The target was Tim50 (timm50), a mitochondrial import inner membrane translocase subunit from Dictyostelium discoideum: PGGKKYTLVIDIDALTEITKTSKYPTLYKRAGLDFFLDHLRKDYEIYLYFNGNIPQNKYEQLQFKIDTNGKYFTGLLYPETGIKERNQFSKKIEMLDRDPSKVIFIDAASPYDHPNVINIGKFKSNSKDKLLIELLPVLESF

The starting binder was an antibody Fv: VH: EVQLVESGGGLVQPGGSLRLSCAASGFTFSSYSMNWVRQAPGKGLEWVSYISSSGSYIYYADSVKGRFTISRDNAKNSLSLQMNSLRDEDTAVYYCARETVEFDSYGMDVWGQGTTVTVSS VL: DIQMTQSPSSVSASVGDRVTITCRASQGISSWLAWYQQKPGKAPKFLIYAASSLQSGVPSRFSGSGSGTDFTLTISSLQPEDFATYYCQQANSFPYTFGGGTKVEIK

Backbone model:
Amino acid sequence: PGGKKYTLVIDIDALTEITKTSKYPTLYKRAGLDFFLDHLRKDYEIYLYFNGNIPQNKYEQLQFKIDTNGKYFTGLLYPETGIKERNQFSKKIEMLDRDPSKVIFIDAASPYDHPNVINIGKFKSNSKDKLLIELLPVLESF
Amino acid sequence: EVQLVESGGGLVQPGGSLRLSCAASGFTFSSYSMNWVRQAPGKGLEWVSYISSSGSYIYYADSVKGRFTISRDNAKNSLSLQMNSLRDEDTAVYYCARETVEFDSYGMDVWGQGTTVTVSS
Amino acid sequence: DIQMTQSPSSVSASVGDRVTITCRASQGISSWLAWYQQKPGKAPKFLIYAASSLQSGVPSRFSGSGSGTDFTLTISSLQPEDFATYYCQQANSFPYTFGGGTKVEIK
Repeated sequence: PGGKKYTLVIDIDALTEITKTSKYPTLYKRAGLDFFLDHLRKDYEIYLYFNGNIPQNKYEQLQFKIDTNGKYFTGLLYPETGIKERNQFSKKIEMLDRDPSKVIFIDAASPYDHPNVINIGKFKSNSKDKLLIELLPVLESF
Repeated sequence: EVQLVESGGGLVQPGGSLRLSCAASGFTFSSYSMNWVRQAPGKGLEWVSYISSSGSYIYYADSVKGRFTISRDNAKNSLSLQMNSLRDEDTAVYYCARETVEFDSYGMDVWGQGTTVTVSS
Repeated sequence: DIQMTQSPSSVSASVGDRVTITCRASQGISSWLAWYQQKPGKAPKFLIYAASSLQSGVPSRFSGSGSGTDFTLTISSLQPEDFATYYCQQANSFPYTFGGGTKVEIK
């Protein structure tokens, strides 16, 4: 809602895994995903980040699978040209037209050298980790 | 059998309009993104437009933006291309093409036979 | 926009020859590249997706390789039905773009 001070940018690979354990690809959600996003949307603008490993023609399908009613995400971020470069996160922060000190990245890959990057690792669907839930108090303390 | 059948091509004068249709059968049309691709006589393939399975995401080639409108009717299993302000360079065979739905499959896996549009004065 | 540069524009070859076609993207496209075969008067036929994966029903003499910007389609032993024009297409981002095509002709 209005008055949000912070922006959260979350790599889709930190939230979900797409596997082919059946005839059709299946999207698995990291434990606590819906609870995490629903709590944070009240105080954060939330952007879903596509890191260049997913072609643009799949974005709509993935967004709807994660946020069926359109209530979590303020928007999407993705490479404009489809180029995967080591500094893509830095370029996307600049494009947001936000105070960089108030943008927090939740990253699935090796962390970029940015003061507000939190790396929780790429989600694997056989994991039972509670990292999203454990991160809530940290993000709610801002 | 999975099929795409285009119709609506013909001869039209520059500045004119034409509406192409593509009838889909043999698969769940509403689950697939769709494309229009054209090929001018003796030339290569040129992508024209894309529409997502729900119709919520639509993209156009720069050469047709503002003149062409892609649409779909999932209840009727039909894809359409409204072409306005036609130019000589729009002369081509127009194909409708189905996008794959597999996350690891990228491309247009089913094509229609094409319908010919000729723009000539 | 991502330009796809395909070479050669044509190749003359005999049945049994190994044919190699290259495709270069103006920007990195990971593995999001498809290959199509088109015979005169017919619609294109989907051959290869994700740079190297063969579509169902495509003979094993066809193979694809590459990632990033440089991609190759190889026909290991050319057959009479393989004389056609081949197109690459990037599927990474809109606008989708095709290479200019490579016509494989009988020598």

The site lay around a target helix running from Q56 to F64, with the loop G52 to P55 leading into it. Nearby were target strand residues I18 and L76 and loop residues P25, Y78, P79, T81 and G82. Numbering is sequential along each chain and follows no antibody scheme. All structures were computer models, and every effect on binding was predicted from them rather than measured.

## Candidate 1

The edits were V to W at position 101 and F to Y at 103 in VH, with N to H at 92 in VL. The candidate ranked as low as the start, which remained the running best. Neither could be placed reliably on the target, so no contacts explained the result.

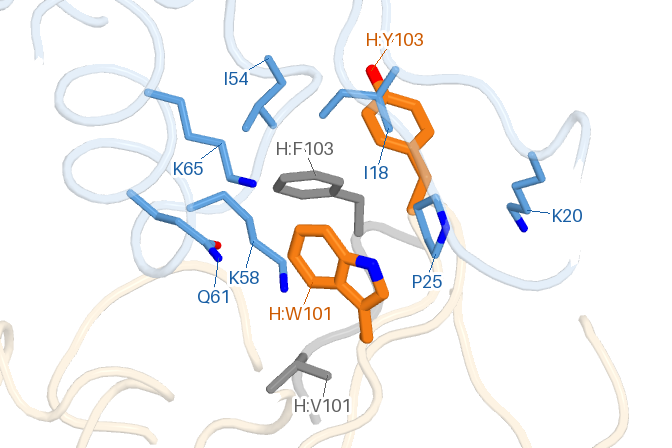
VH V to W at 101 and F to Y at 103 are shown with old side chains in gray, new ones in orange, and target residues including I18, P25 and K58 in blue. Throughout, dashed lines are the polar contacts of just the one model drawn; the text goes by what most predictions agree on, which may be fewer bonds.

## Candidate 2

VH took G to S at position 55, V to Y at 101 and F to Y at 103. The ranking stayed just as poor, and the edits were dropped. This second pairing of aromatic residues in CDR-H3 also left the binding mode uncertain.

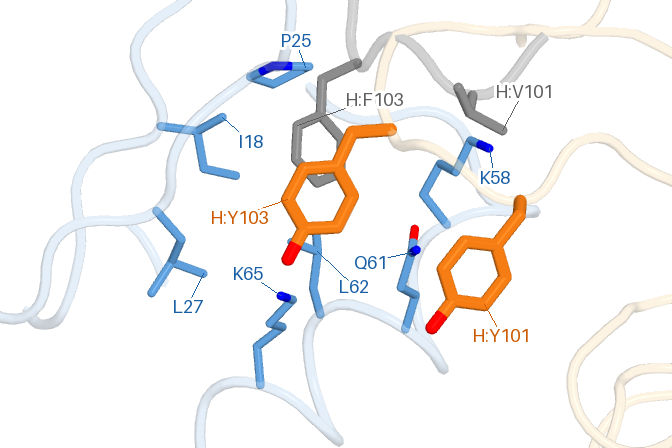
VH V to Y at 101 and F to Y at 103 appear with target I18, P25, L27 and K58.

## Candidate 3

Combining VH S to Y at position 33 and F to Y at 103 with VL S to D at 31 left the rank equally low. An extra ring in CDR-H1 and a negative charge in CDR-L1 brought no dependable placement, and the start was retained.

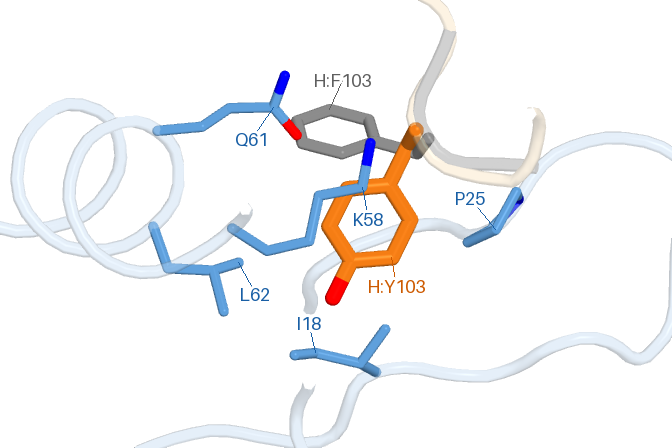
VH F to Y at 103 is shown by target I18, P25 and L62, with the old binder laid onto the new pose.

## Candidate 4

The edits were S to R at position 54 and F to W at 103, both in VH. This candidate ranked as poorly as the start, but it became the running best. Its pose was still unresolved, so carrying it forward was no evidence that the charge or the larger ring helped.

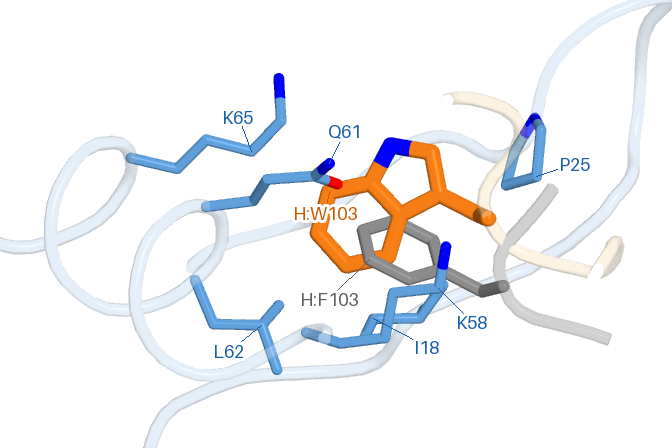
VH F to W at 103 is drawn among target I18, P25, K58 and L62.

## Candidate 5

VH R to S at position 54, paired with VL S to Y at 30, ranked no higher and was set aside. Restoring the small hydroxyl in CDR-H2 and adding a ring to CDR-L1 did not suffice to define an interface.

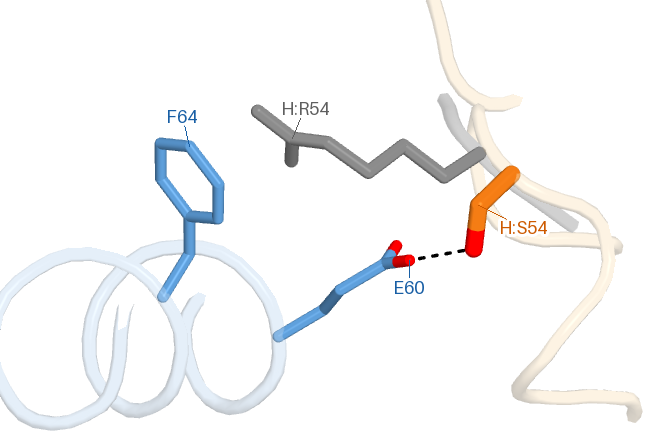
VH R to S at 54 appears beside target E60 and F64.

## Candidate 6

VH received Y to N at position 57, Y to T at 59 and W to M at 103, and VL received Q to E at 27. The rank remained equally poor, and nothing was kept. With fewer aromatic side chains, the Fv still had no trustworthy position on the target.

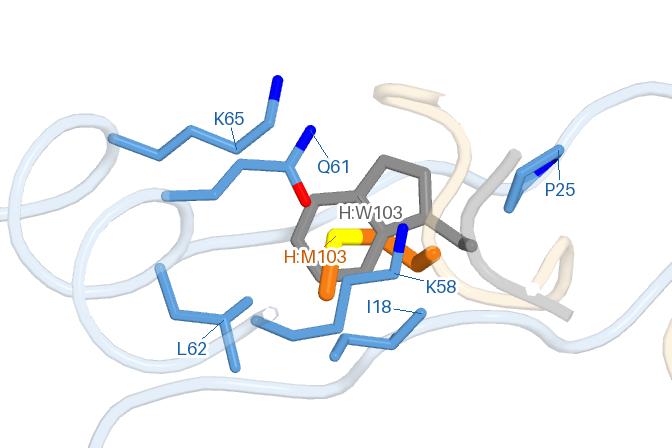
VH W to M at 103 is shown with target I18, P25, K58 and L62.

## Candidate 7

This candidate carried VH R to S at position 54 and W to Y at 103, plus VL A to D at 50. It ranked just as low, leaving candidate 4 as the running best. The modelled contacts were again too uncertain to interpret.

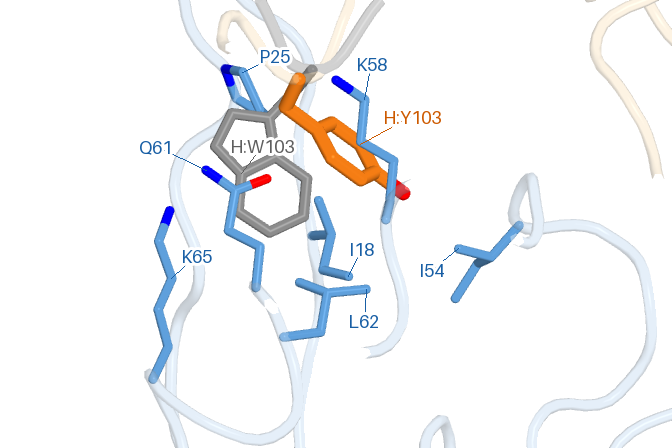
VH W to Y at 103 appears with target I18, P25, I54 and K58.

## Candidate 8

The VH edits were R to S at position 54, V to I at 101 and E to D at 102, and the VL edits were S to Y at 30 and S to R at 93. The candidate ranked far higher and became the running best.

A defined interface emerged. In CDR-H2, VH S54 hydrogen-bonded to target E60. In CDR-H3, VH D102 lay against target K23 and bonded through its backbone to target K58, while VH I101 only grazed target Y24, K58 and Q61. VL Y30 covered target G52 and N53, where glycine leaves the backbone accessible to a flat ring. VL R93, in CDR-L3, hydrogen-bonded to the backbone of target I54 and rested along target Q56 and Y78, a role suited to arginine's long stem and polar tip.

Candidate 5 had already contained VH S54 and VL Y30, so the gain apparently required at least one of the other edits.

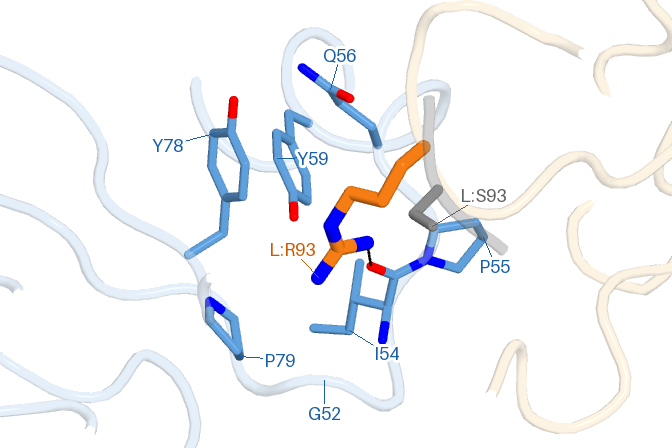
VL S to R at 93 is drawn with target I54, Q56, Y59, Y78 and P79.

## Candidate 9

VH took S to N at position 33, S to W at 53, I to T at 58 and I to V at 101, alongside VL L to R at 54. The result ranked higher, and all five edits were carried forward.

Serine at VH 53 had only brushed target E60, whereas tryptophan hydrogen-bonded to it and packed against both it and target F64. Covering that helix face with a broad ring was a plausible source of the gain, though the edit was not isolated. VH N33 came lightly against target N57, VH V101 skimmed target K58, and VH 58 and VL 54 had no lasting contact before or after. A backbone hydrogen bond between VH W103 and target K23 was lost.

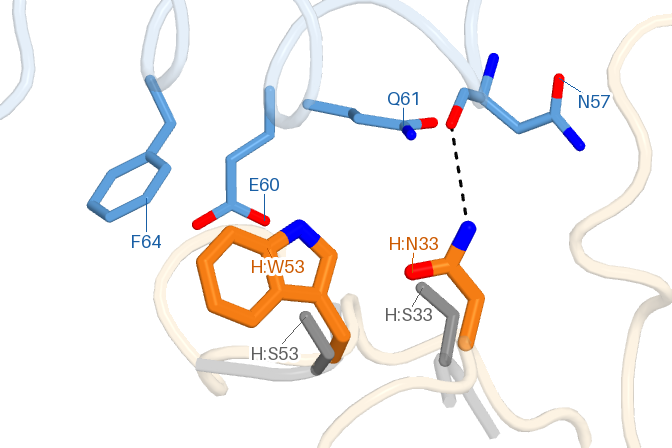
VH S to W at 53 and S to N at 33 appear with target N57, E60, Q61 and F64.

## Candidate 10

The single edit A to Y at position 91 of VL left the rank about the same and was not kept. Alanine had made glancing contact with target P55 and N57, while tyrosine settled on P55, as aromatic rings often do on proline. VH V101 gained a backbone hydrogen bond to target Q61, and VH W103 exchanged target K20 for L27 and K65. However, target N57 lost its packing with VH Y50 and its hydrogen bond to VH E99, so the changes may have cancelled.

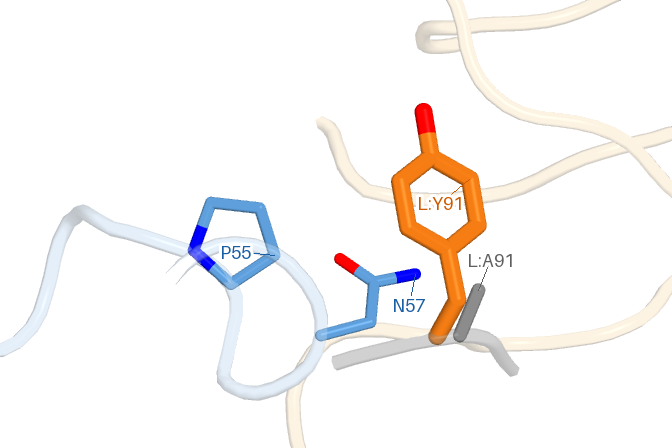
VL A to Y at 91 is shown beside target P55 and N57.

## Candidate 11

With Y to W at position 50 and W to Y at 53 in VH, the design ranked slightly lower, and candidate 9 stood. Either ring at VH 50 lay against target N57. Tyrosine at VH 53 still packed against target E60 but lacked the hydrogen bond and the reach to target F64.

Hydrogen bonds from VH E99 to target N57 and from VL W32 to the target N53 backbone also disappeared. These losses seemed to narrowly outweigh a new salt bridge from VH D102 to target K23 and new bonds from VL Y30 to the target backbone at G52 and G82.

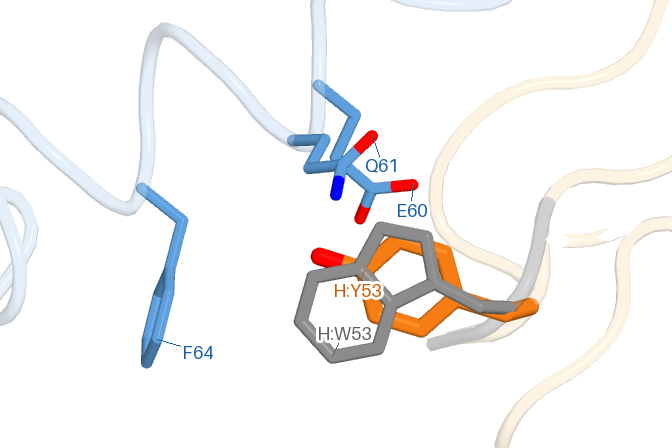
VH W to Y at 53 is drawn with target E60, Q61 and F64.

## Candidate 12

The edits, all in VH, were W to Y at position 53, D to E at 102 and W to F at 103. The candidate ranked about level with the running best and was dropped. VH Y53 again gave up target F64 and the hydrogen bond to target E60. The longer acid at VH 102 formed a salt bridge with target K23, possibly compensating. VH F103 kept tryptophan's contacts with target I18, P25, K58 and L62, though not K20, suggesting that this largely nonpolar patch accepted a smaller ring.

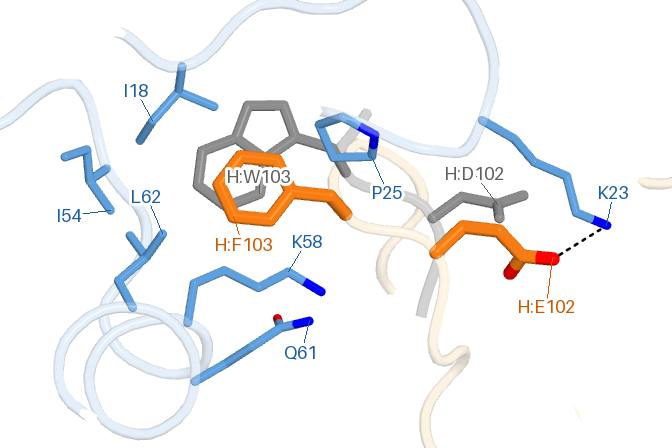
VH D to E at 102 and W to F at 103 appear with target I18, K23, P25, K58 and L62.

## Candidate 13

On its own, V to I at position 101 of VH made no real difference to the rank, so valine stayed. Where valine had skimmed target K58, the larger isoleucine rested on target Y24. Among other shifts, VH D102 gained a salt bridge to target K23. Neither contact appeared to add much, which made the isoleucine an unlikely explanation for candidate 8.

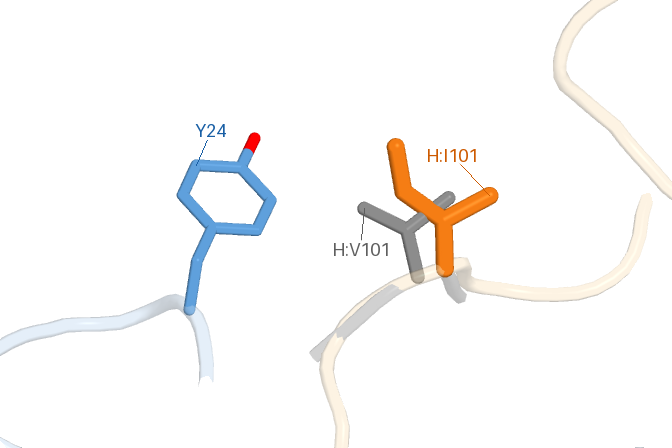
VH V to I at 101 is shown next to target Y24.

## Candidate 14

VH received W to Y at position 53, W to F at 103 and Y to W at 106. The ranking was essentially unchanged, and candidate 9 remained the running best. VH Y53 retained only packing with target E60, VH F103 lost target I18 and L62, and the ring at VH 106 moved from target P55 to N57 while staying on K58. New contacts, including VH Y59 against target Q56 and a backbone hydrogen bond from VL A91 to target N57, may have balanced the losses.

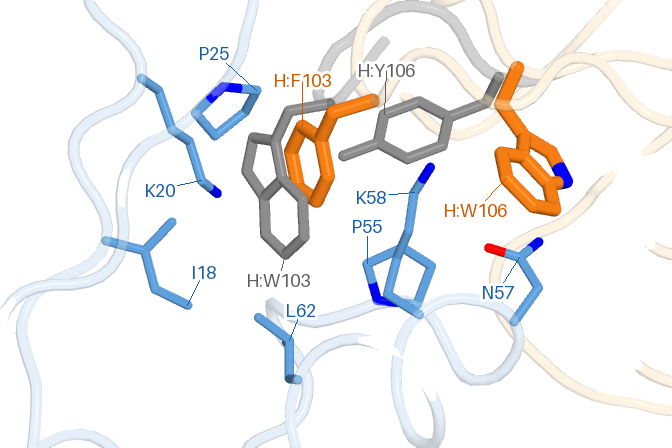
VH W to F at 103 and Y to W at 106 are drawn with target K20, P25, P55, N57 and K58.

## Candidate 15

VH V to T at position 101 was paired with VL A to Y at 91. The pair ranked slightly higher and became the running best. VL Y91 again sat on target P55, and VH T101, like valine, hardly met target K58. VL Y30 gained a hydrogen bond to the target G52 backbone, and VL R93 packed against target Y78. Meanwhile VH W53 lost its hydrogen bond to target E60, and target N57 lost its packing with VH Y50 and its bond to VH E99.

Since the VL edit alone had been neutral, the small gain probably came from threonine or from the combination. Threonine's own contacts did not explain it.

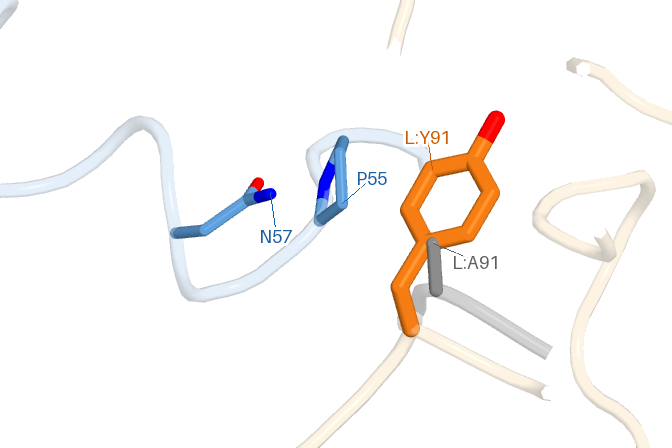
VL A to Y at 91 appears with target P55 and N57.

## Candidate 16

The only edit was S to H at position 52 of VH. It ranked lower and was discarded. Serine had hydrogen-bonded to target E60, whereas histidine merely brushed target Q61 and the Fv adopted a different pose. The likely reason was that a short hydroxyl fitted beside the carboxylate where a bulkier ring could not.

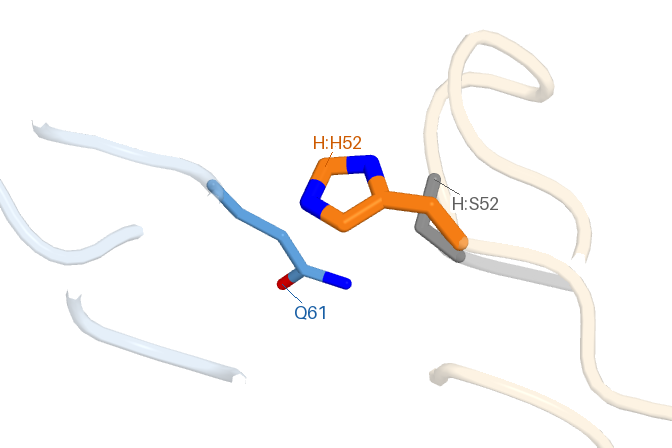
VH S to H at 52 is shown near target Q61, with the old binder laid onto the new pose.

## Candidate 17

VH Y to W at position 50 and W to Y at 53 were applied again, now to candidate 15. The design ranked lower, and neither edit was kept. VH 50 had only marginal contact with target N57 either way. VH Y53 left target E60 and F64 and just grazed Q61. Hydrogen bonds from VH S52 and S54 to target E60 and from VH Y57 to target Q63 vanished. VH Y59 picked up target E60 and VH T101 gained a backbone bond to target K58, but these apparently did not offset the disruption of CDR-H2.

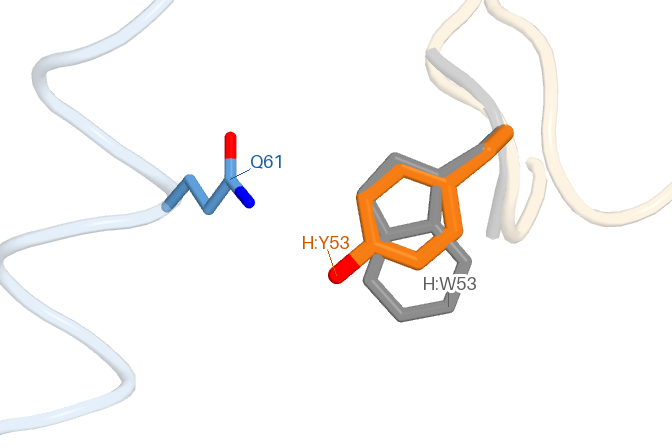
VH W to Y at 53 is shown near target Q61, with the old binder laid onto the new pose.

## The overall best

Candidate 15 was the overall best: VH: EVQLVESGGGLVQPGGSLRLSCAASGFTFSSYNMNWVRQAPGKGLEWVSYISWSGSYTYYADSVKGRFTISRDNAKNSLSLQMNSLRDEDTAVYYCARETTDWDSYGMDVWGQGTTVTVSS VL: DIQMTQSPSSVSASVGDRVTITCRASQGIYSWLAWYQQKPGKAPKFLIYAASSRQSGVPSRFSGSGSGTDFTLTISSLQPEDFATYYCQQYNRFPYTFGGGTKVEIK

It ranked far higher than the start, with moderate confidence in its predicted interface. It differed by VH N33, W53, T58, T101, D102 and W103, and by VL Y30, R54, Y91 and R93.

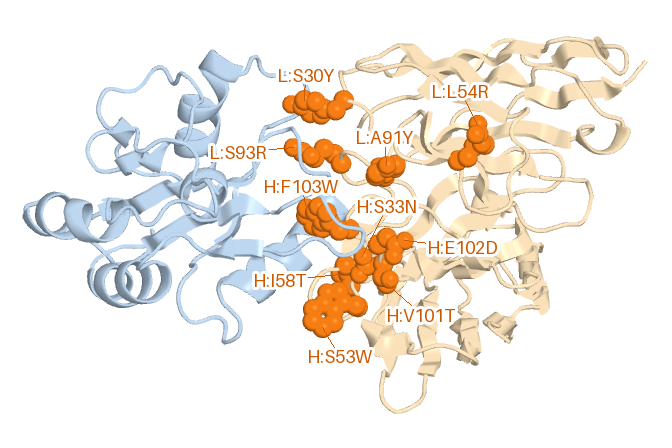
The whole final complex shows the target in pale blue, the binder in pale orange, and side chains that differ from the start as orange spheres.

## What the target wants

Along the target helix, the predictions favored small hydroxyls at VH 52 and 54 to bond with target E60, tryptophan at VH 53 to cover target E60 and F64, and tyrosine at VH 57 to reach target Q63 and L76. In CDR-H3, they favored an aromatic ring at VH 103 against target I18, P25, K58 and L62, flanked by backbone hydrogen bonds from VH 102 and 105 to target K58. Phenylalanine appeared tolerable in place of that tryptophan, and VH 101 accepted valine, isoleucine or threonine.

On the VL side, the favored arrangement laid rings at 30, 32 and 91 over the target loop from G52 to P55, with VL N92, F94 and Y96 bonding to target Q56 or N57. VL R93 reached the target backbone at I54 and P79 and was a plausible, though never isolated, contributor to the largest gain.

The predictions argued against histidine, and perhaps other bulky residues, at VH 52. They also disfavored VH W50 combined with Y53, although Y53 was tolerated in other combinations. A salt bridge to target K23 never came with a higher rank, so preserving the CDR-H2 contacts around target E60 looked more valuable for predicted binding than adding charge pairs at the edge.